# Fitting a nanobody to a glycerol dehydratase reactivase subunit

A tyrosine sits on a loop of this target, right beside a glutamate, with a helix and a few strands making up the rest of the site. The target is a Clostridiaceae protein of the glycerol dehydratase reactivase beta (small) subunit family, and the binder is a 114-residue nanobody.

Target sequence: MKTKRPVIKVFVTKTSEAFLKEVLAGIEEEGVLYEVESCEYGSAKDLATIAAAESLLETGIGIDKEFACITICKLPKNSALQSYSCLDNAQLRLAGSNAARIIKGLPLKY

Starting nanobody: QVQLVETGGGLVQPGGSLRLSCTASGFTFSSNSMTWYRQAPGKQRELVAVISASGSSTNYTDSVRGRFTISRDNTKNMVYLQMNSLKPEDTAVYYCNVRGSKSWGQGTQVTVSS

Predicted structure:
């Protein structure tokens, strides 16, 4: 019998894969599992929304050329507050670590 | 070959309802999440709704939450969008899509006008 694993889903556009390393490092330092999917189309916010819908942890990260975004399926309008600039590796690191910390119920880093 | 055919669009007054349908082929439908996008004149395509492969999980963009409902029938390879309480700003061509792909159908026009 095969079942889905409880992971954060990370969706990234093919042209933005260079930003993955730092985001994934942020998730890994918090000890949460993830799966990565490369996509042909979508903004960071839209991809995060799709990824969250596919995640058993109800948490998705979307990455495009400009942003890494976190979305959580069950949160109301304020879920979009989690946008992090791809121009800053520290922001990319925070995107990964904060997605994991939301799942763990821990305070977000800044 | 991914093929997506959208139907059900039309002209409706503000406050009205429409139900869009999308017939999908060329991929394992039941193993893939499905989405609805829309594109208004002069704007980029934007996500409207997503439904997981099993249909157990959905999500919506804020502007349609509470008014639109995405659903699917995996026995018929169809995805639907029930649109209630329509507003003029919902006017767009609506497209279904298989998660994050560049494969698009012709779309179906929805026009909300008094």
């Amino acid at each position: 019998m095969k079942t889905k694993r409880p992971v954060i889903k990370v969706f990234v556009t093919k042209t933005s894969e260079a930003f993955l390393k730092e985001v994934l490092a942020g998730i890994e330092e918090e000890g949460v599992l993830y799966e990565v999917e490369s996509c042909e189309y979508g903004s960071a916010k839209d991809l995060a929304t799709i990824a969250a819908a596919e995640s058993l942890l109800e948490t998705g990260i979307g990455i495009d050329k400009e942003f890494a975004c976190i979305t959580i399926c069950k949160l109301p309008k304020n879920s979009a507050l989690q946008s992090y600039s791809c121009l800053d590796n520290a922001q990319l690191r925070l995107a990964g670590s904060n997605a994991a910390r939301i799942i763990k119920g821990l305070p977000l880093k800044y | 070959q991914v093929q997506l055919v959208e139907t059900g669009g039309g002209l409706v007054q503000p406050g009205g309802s429409l139900r869009l349908s999308c017939t999908a082929s060329g991929f394992t439908f039941s193993s893939n999440s499905m989405t609805w996008y829309r594109q208004a004149p002069g704007k980029q395509r934007e996500l409207v709704a997503v439904i997981s492969a099993s249909g157990s999980s959905t999500n919506y963009t804020d502007s349609v939450r509470g008014r639109f409902t995405i659903s699917r029938d995996n026995t018929k390879n169809m995805v639907y969008l029930q649109m209630n309480s329509l507003k003029p700003e919902d006017t767009a061509v609506y497209y279904c899509n298989v998660r994050g792909s560049k494969s698009w159908g012709q779309g179906t026009q929805v026009t909300v006008s008094s």

Every structure and outcome here is a computed prediction, not a laboratory measurement. Each round mutates the best nanobody so far, called the parent. Residues are numbered sequentially along each chain, without an antibody numbering scheme.

## Round 1: Arginine 99 to tryptophan

With arginine 99 changed to tryptophan, predicted affinity falls sharply. In the parent, this CDR3 arginine forms salt bridges with the target's Glu37 and Glu54, though it also lies near the like-charged Lys9. Tryptophan cannot make those bridges, which may be why the model finds no reliable placement for the nanobody.

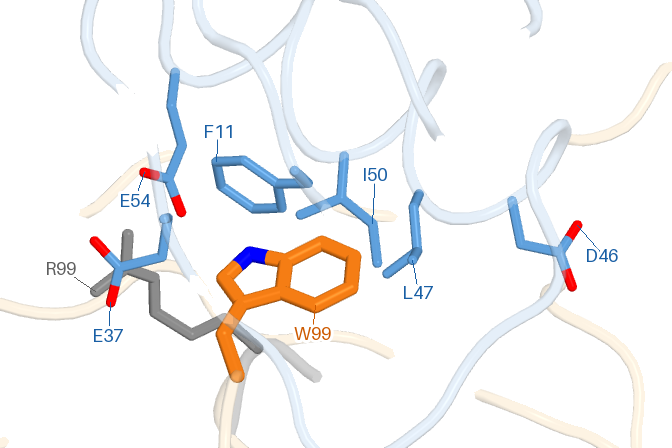
Arginine 99 (gray) to tryptophan (orange), overlaid on the parent's pose, with target residues including Phe11, Glu37 and Glu54 in blue. These views use one predicted model apiece and draw its polar contacts as dashes; only those that persist from model to model count as bonds in the text.

## Round 2: Arginine 99 to tryptophan, lysine 102 to glutamate

Pairing arginine 99 to tryptophan with lysine 102 to glutamate strongly disfavors predicted association. The parent's Lys102, also in CDR3, rests against the target's Glu40 and has a backbone hydrogen bond to it. Removing both positive charges plausibly suits this acidic surface poorly, and the pose remains unresolved.

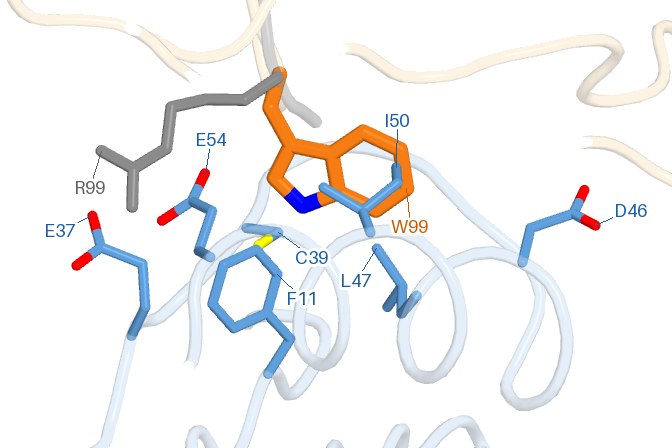
Arginine 99 to tryptophan, overlaid on the parent's pose near the target's Phe11, Glu37 and Glu54.

## Round 3: Serine 33 to threonine, serine 52 to asparagine

A nanobody carrying serine 33 to threonine and serine 52 to asparagine is predicted to outperform the parent. In CDR1, Thr33 keeps the serine's hydrogen bond and packing with the target's Glu54. In CDR2, Asn52 only grazes the target's Ala53, as serine did. These contacts don't explain the gain, and neither mutation can be credited alone. This becomes the parent.

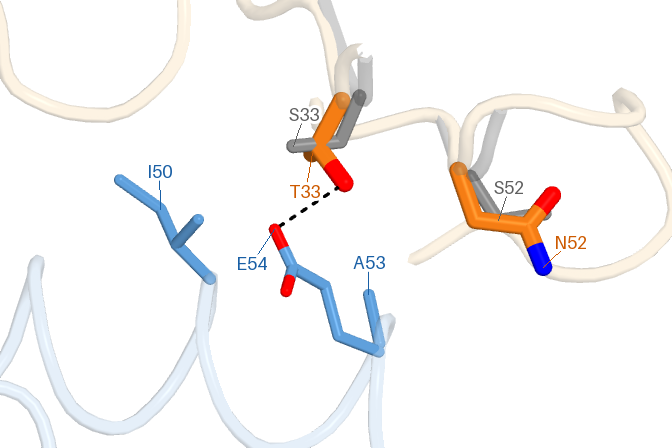
Serine 33 to threonine and serine 52 to asparagine, beside the target's Ile50, Ala53 and Glu54.

## Round 4: Lysine 102 to glutamate

Changing only lysine 102 to glutamate lowers predicted affinity. The backbone hydrogen bond and packing with the target's Glu40 survive, and the new side chain also touches Tyr41. The likely cost is repulsion between neighboring acids.

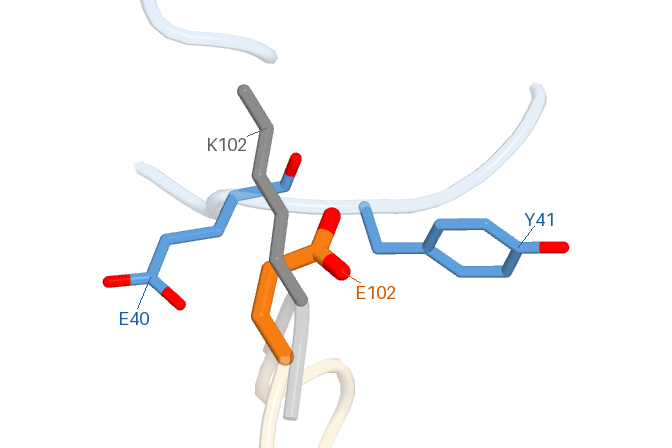
Lysine 102 to glutamate, with the target's Glu40 and Tyr41.

## Round 5: Threonine 35 to valine

With threonine 35 changed to valine, modelled association is about on par with the parent's. These similarly shaped CDR1 side chains both lean on the target's Ile50, so the hydroxyl seems dispensable. The nanobody's Arg99 stops packing against the target's Glu54, and the parent keeps its threonine.

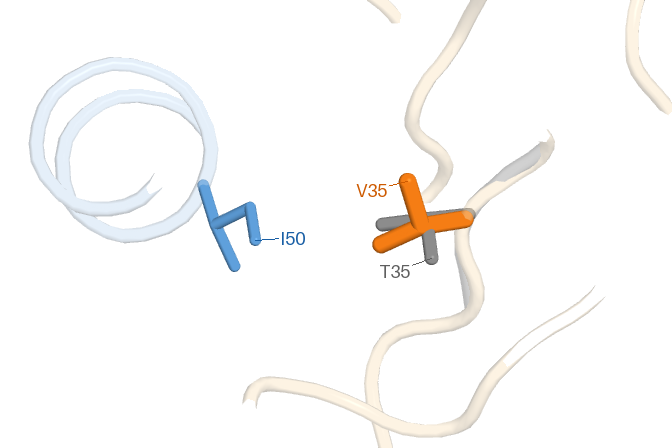
Threonine 35 to valine, next to the target's Ile50.

## Round 6: Arginine 99 to tryptophan, lysine 102 to glutamate

On the current parent, arginine 99 to tryptophan plus lysine 102 to glutamate is predicted to underperform badly. The nanobody gives up its salt bridges to the target's Glu37 and Glu54, and no dependable pose emerges. Glu102 is a liability by itself, but its share of this larger drop is unclear.

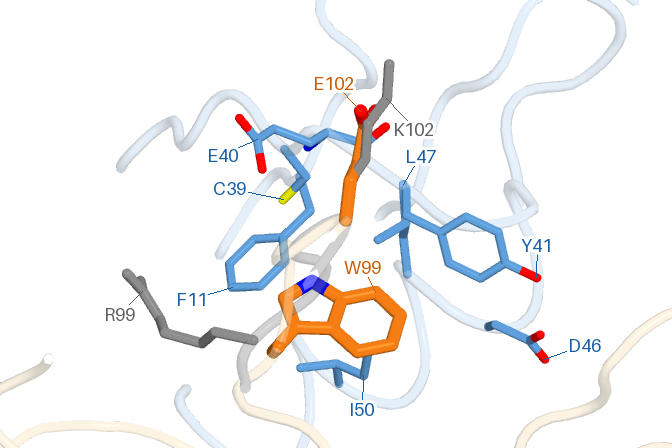
Arginine 99 to tryptophan and lysine 102 to glutamate, overlaid on the parent's pose near the target's Phe11, Glu40 and Tyr41.

## Round 7: Asparagine 32 to lysine

Mutating asparagine 32 to lysine reduces predicted affinity. Neither side chain at this CDR1 position consistently reaches the target, so the effect looks indirect. The nanobody's Val50 gains contact with the target's Thr49, but in CDR3, Arg99 stops packing against the target's Glu37 and Gly100 loses its backbone hydrogen bonds to Glu40 and Tyr41.

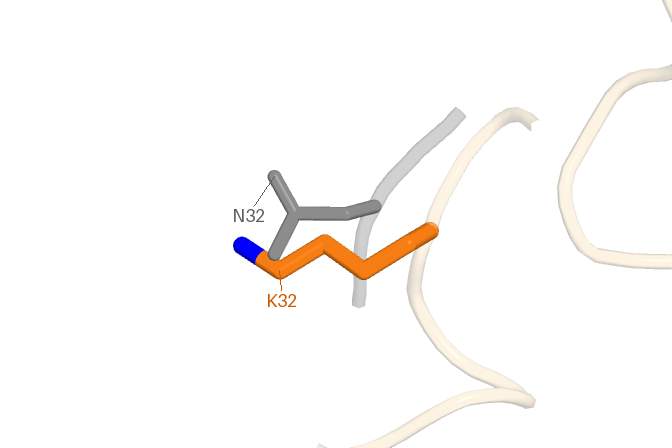
Asparagine 32 to lysine, with no target residue close enough to draw.

## Round 8: Arginine 99 to tyrosine, glycine 100 to alanine

For arginine 99 to tyrosine with glycine 100 to alanine, computed association is heavily disfavored. Tyrosine cannot replace the salt bridges, and alanine could disturb the backbone pairing with the target's Glu40 and Tyr41. The pose is uncertain, and either change might be responsible.

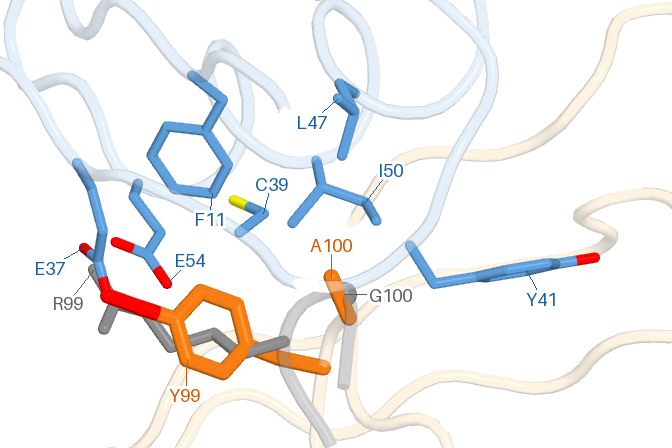
Arginine 99 to tyrosine and glycine 100 to alanine, near the target's Phe11, Glu37, Tyr41 and Glu54.

## Round 9: Serine 57 to leucine, arginine 99 to leucine

The variant with serine 57 to leucine and arginine 99 to leucine falls far behind the parent in predicted binding. In CDR2, Ser57 hydrogen-bonds to the backbone of the target's Ala53. Leucine side chains can supply neither that bond nor the arginine's salt bridges, and the model settles on no pose.

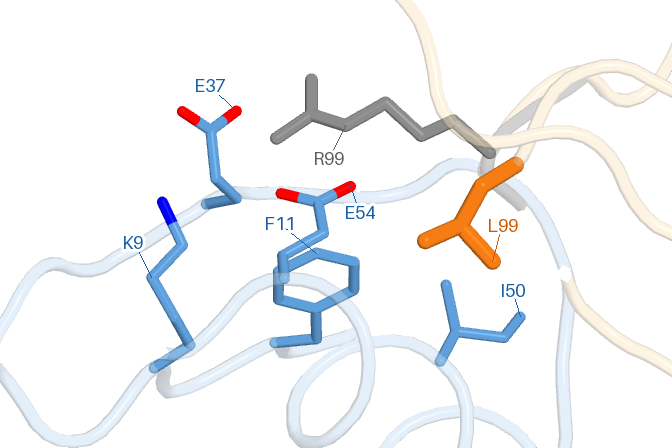
Arginine 99 to leucine, overlaid on the parent's pose near the target's Lys9, Phe11, Glu37 and Glu54.

## Round 10: Arginine 99 to tryptophan

Arginine 99 to tryptophan, alone on the current parent, raises predicted affinity. The pose shifts, and the large ring nestles against the target's Phe11, Cys39, Tyr41, Leu47 and Ile50. Covering this hydrophobic patch apparently outweighs losing the salt bridges.

The nanobody's Leu47 and Asn59 gain hydrogen bonds to the target's Asp46 and Thr49, respectively. Meanwhile its Thr35, Tyr37 and Gly100 lose contacts with the target's Ile50, Tyr41 and Glu40, in that order.

This variant differs from round 1's only by Thr33 and Asn52, so the tryptophan's value seems to depend on that background, though the contacts don't show why. It becomes the parent.

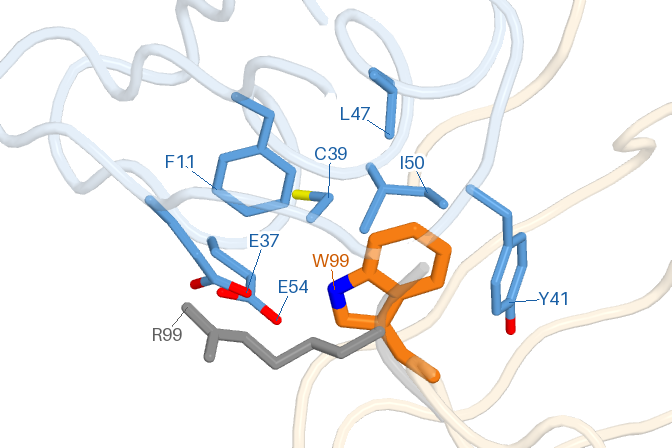
Arginine 99 to tryptophan, among the target's Phe11, Cys39, Tyr41, Leu47 and Ile50.

## Round 11: Serine 57 to aspartate

With serine 57 changed to aspartate, predicted association is strongly disfavored. Serine fits against the target's Ala53 and hydrogen-bonds to its backbone. Aspartate is larger and brings negative charge near the target's Glu54 and Glu58, which may explain why no convincing pose appears.

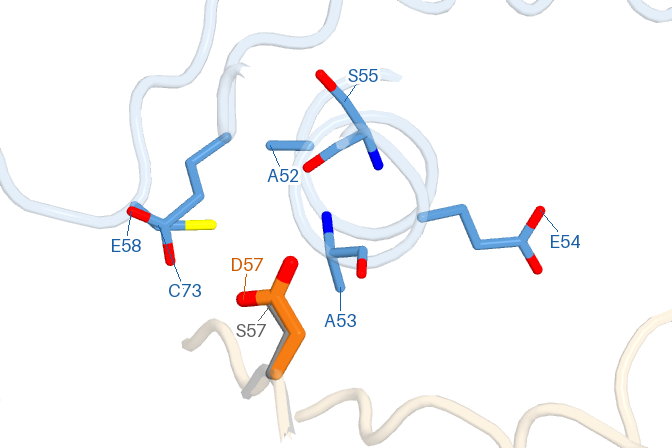
Serine 57 to aspartate, overlaid on the parent's pose near the target's Ala53, Glu54 and Glu58.

## Round 12: Asparagine 59 to leucine, valine 98 to tryptophan

A nanobody with asparagine 59 to leucine and valine 98 to tryptophan is expected to bind far more weakly than the parent. In CDR2, Leu59 still touches the target's Thr49 and Cys73 and adds Ala53, but loses the hydrogen bond to Thr49's backbone. Trp98 merely brushes the target's Tyr41, which valine did not steadily contact.

The nanobody's Leu47 and Ser57 also lose hydrogen bonds, and its Lys102 approaches the target's Lys14. New contacts elsewhere apparently don't compensate.

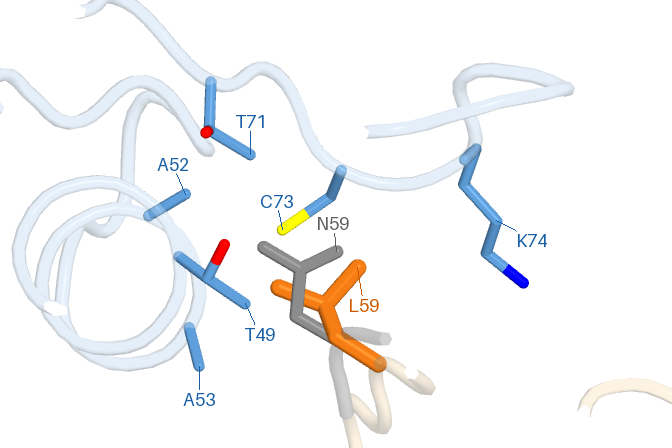
Asparagine 59 to leucine, with the target's Thr49, Ala53 and Cys73.

## Round 13: Asparagine 59 to glycine, glycine 100 to aspartate

Combining asparagine 59 to glycine with glycine 100 to aspartate cuts predicted affinity steeply. Gly59 has no side chain to reach the target's Thr49 or Cys73, while Asp100 adds an acid where the parent meets the loop holding Glu40 and Tyr41. Either could account for the unsettled pose.

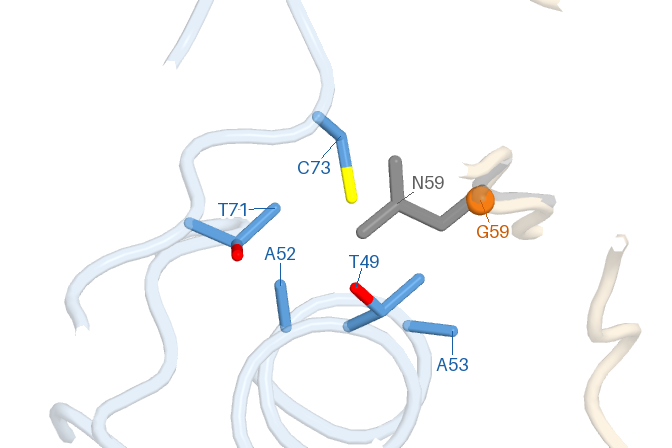
Asparagine 59 to glycine, overlaid on the parent's pose near the target's Thr49 and Cys73.

## Round 14: Glycine 100 to proline

For glycine 100 to proline, modelled association is favored over the parent. The contacts don't explain it. Proline gives up glycine's backbone hydrogen bond to the target's Tyr41 and only skims that residue. The nanobody's Arg65 and Lys102 also lose a hydrogen bond to the target's Leu75 and packing against Glu40, respectively. Perhaps proline's ring holds CDR3 in a useful shape. The mutation carries forward.

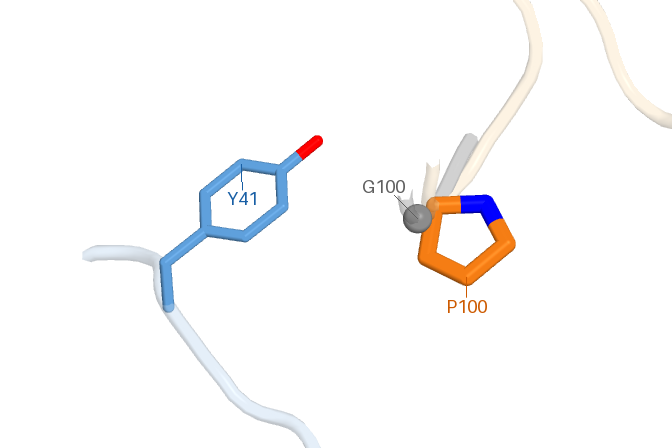
Glycine 100 to proline, beside the target's Tyr41.

## Round 15: Valine 50 to isoleucine, serine 57 to threonine

The nanobody carrying valine 50 to isoleucine and serine 57 to threonine trails the parent by a wide margin in predicted binding. Its new isoleucine still meets the target's Ile50 and Ala53 but loses Thr49. Thr57 touches the target's Ala53 yet lacks serine's hydrogen bonds to that backbone and to Glu58. Each adds just a methyl group, suggesting that at least one of these CDR2 positions has little spare room.

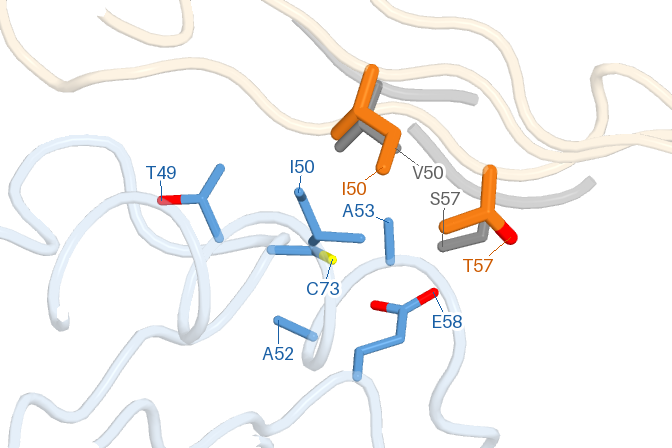
Valine 50 to isoleucine and serine 57 to threonine, facing the target's Thr49, Ile50, Ala53 and Glu58.

## Round 16: Serine 57 to phenylalanine

Changing serine 57 to phenylalanine greatly weakens predicted affinity. The ring spreads across the target's Ala52, Ala53, Glu58 and Cys73, but serine's hydrogen bonds vanish. The nanobody's Asn59 also loses its bond to the target's Thr49 and its contact with Cys73, while Asp62 comes off the target's Lys77. Bulk here seems to displace neighboring contacts.

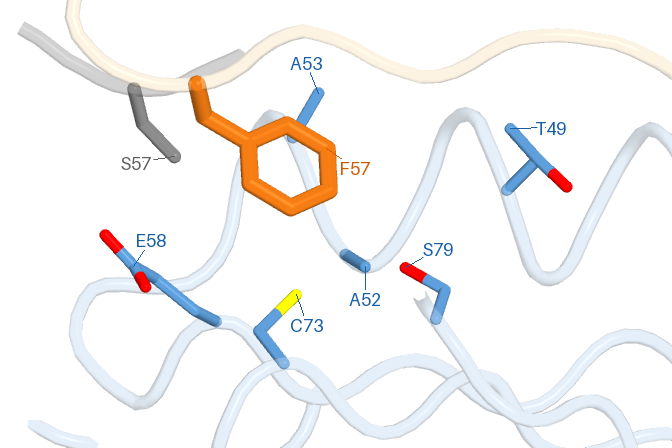
Serine 57 to phenylalanine, against the target's Ala52, Ala53, Glu58 and Cys73.

## Round 17: Threonine 33 to alanine, serine 101 to proline

With threonine 33 to alanine and serine 101 to proline, computed association is far less favorable than the parent's. Alanine lacks the hydroxyl that bonds to the target's Glu54, and proline may disrupt Ser101's backbone hydrogen bond to the target's Tyr41. The model cannot place this variant reliably, and the two effects can't be separated.

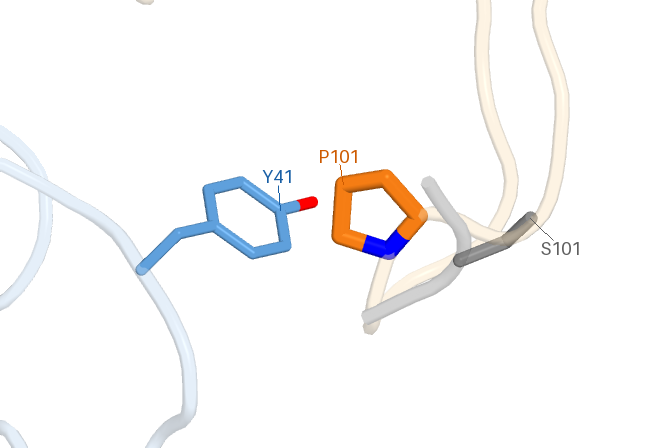
Serine 101 to proline, overlaid on the parent's pose beside the target's Tyr41.

## Round 18: Asparagine 59 to aspartate

The variant with asparagine 59 to aspartate is predicted to underperform the parent severely, with no trustworthy pose. Aspartate is nearly the same shape but charged, and it lacks the amide that can donate a hydrogen bond to the backbone of the target's Thr49. Leucine and glycine lack it too, which points to that bond as important.

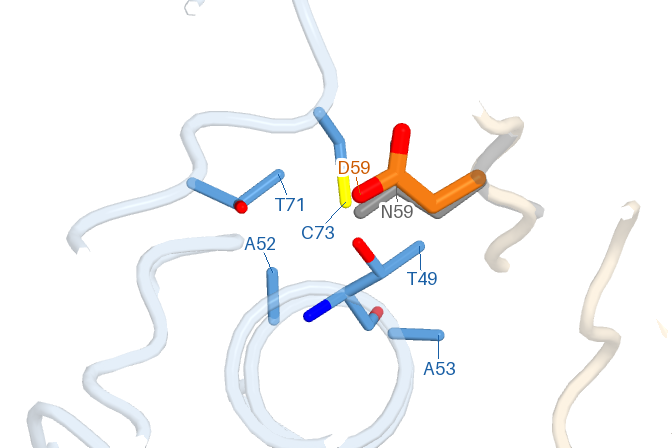
Asparagine 59 to aspartate, overlaid on the parent's pose near the target's Thr49, Ala53 and Cys73.

## What this target wants

The best design is the one from round 14, carrying serine 33 to threonine, serine 52 to asparagine, arginine 99 to tryptophan and glycine 100 to proline. It is predicted to bind far better than the starting nanobody, with a confidently modelled interface.

Final nanobody: QVQLVETGGGLVQPGGSLRLSCTASGFTFSSNTMTWYRQAPGKQRELVAVINASGSSTNYTDSVRGRFTISRDNTKNMVYLQMNSLKPEDTAVYYCNVWPSKSWGQGTQVTVSS

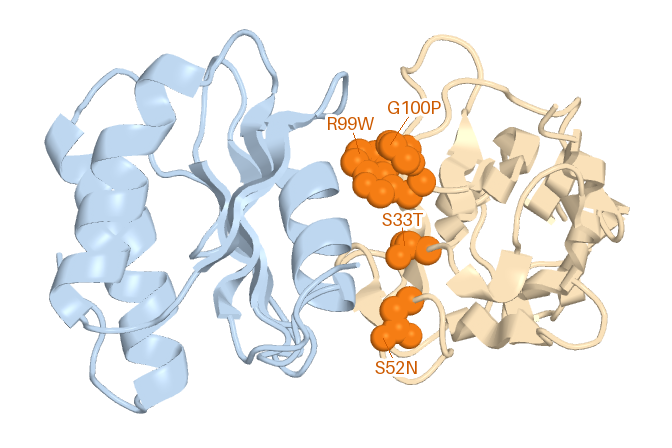
The final complex, with the target in pale blue, the nanobody in pale orange and side chains that differ from the start as orange spheres.

In CDR3, the predictions favor tryptophan at 99 on the target's hydrophobic patch around Phe11, Tyr41 and Ile50, but only with Thr33 and Asn52 in place. They prefer proline at 100, followed by Ser101, whose backbone bonds to the target's Tyr41, and Lys102, which forms a salt bridge with the target's Glu40.

Along the target's helix, they favor modest side chains: a hydroxyl at nanobody position 33 for Glu54, valine at 50 against Thr49, Ile50 and Ala53, serine at 57 for Ala53 and Glu58, and asparagine at 59 for the Thr49 backbone. The framework contributes too, though it goes untested: Leu47 rests on the helix, while Asp62 and Arg65 hold the target's loop from Cys73 to Ser79.

The predictions disfavor acids at nanobody positions 57, 59 and 102, lysine at 32, and trading CDR2's hydrogen bonds for hydrophobic bulk.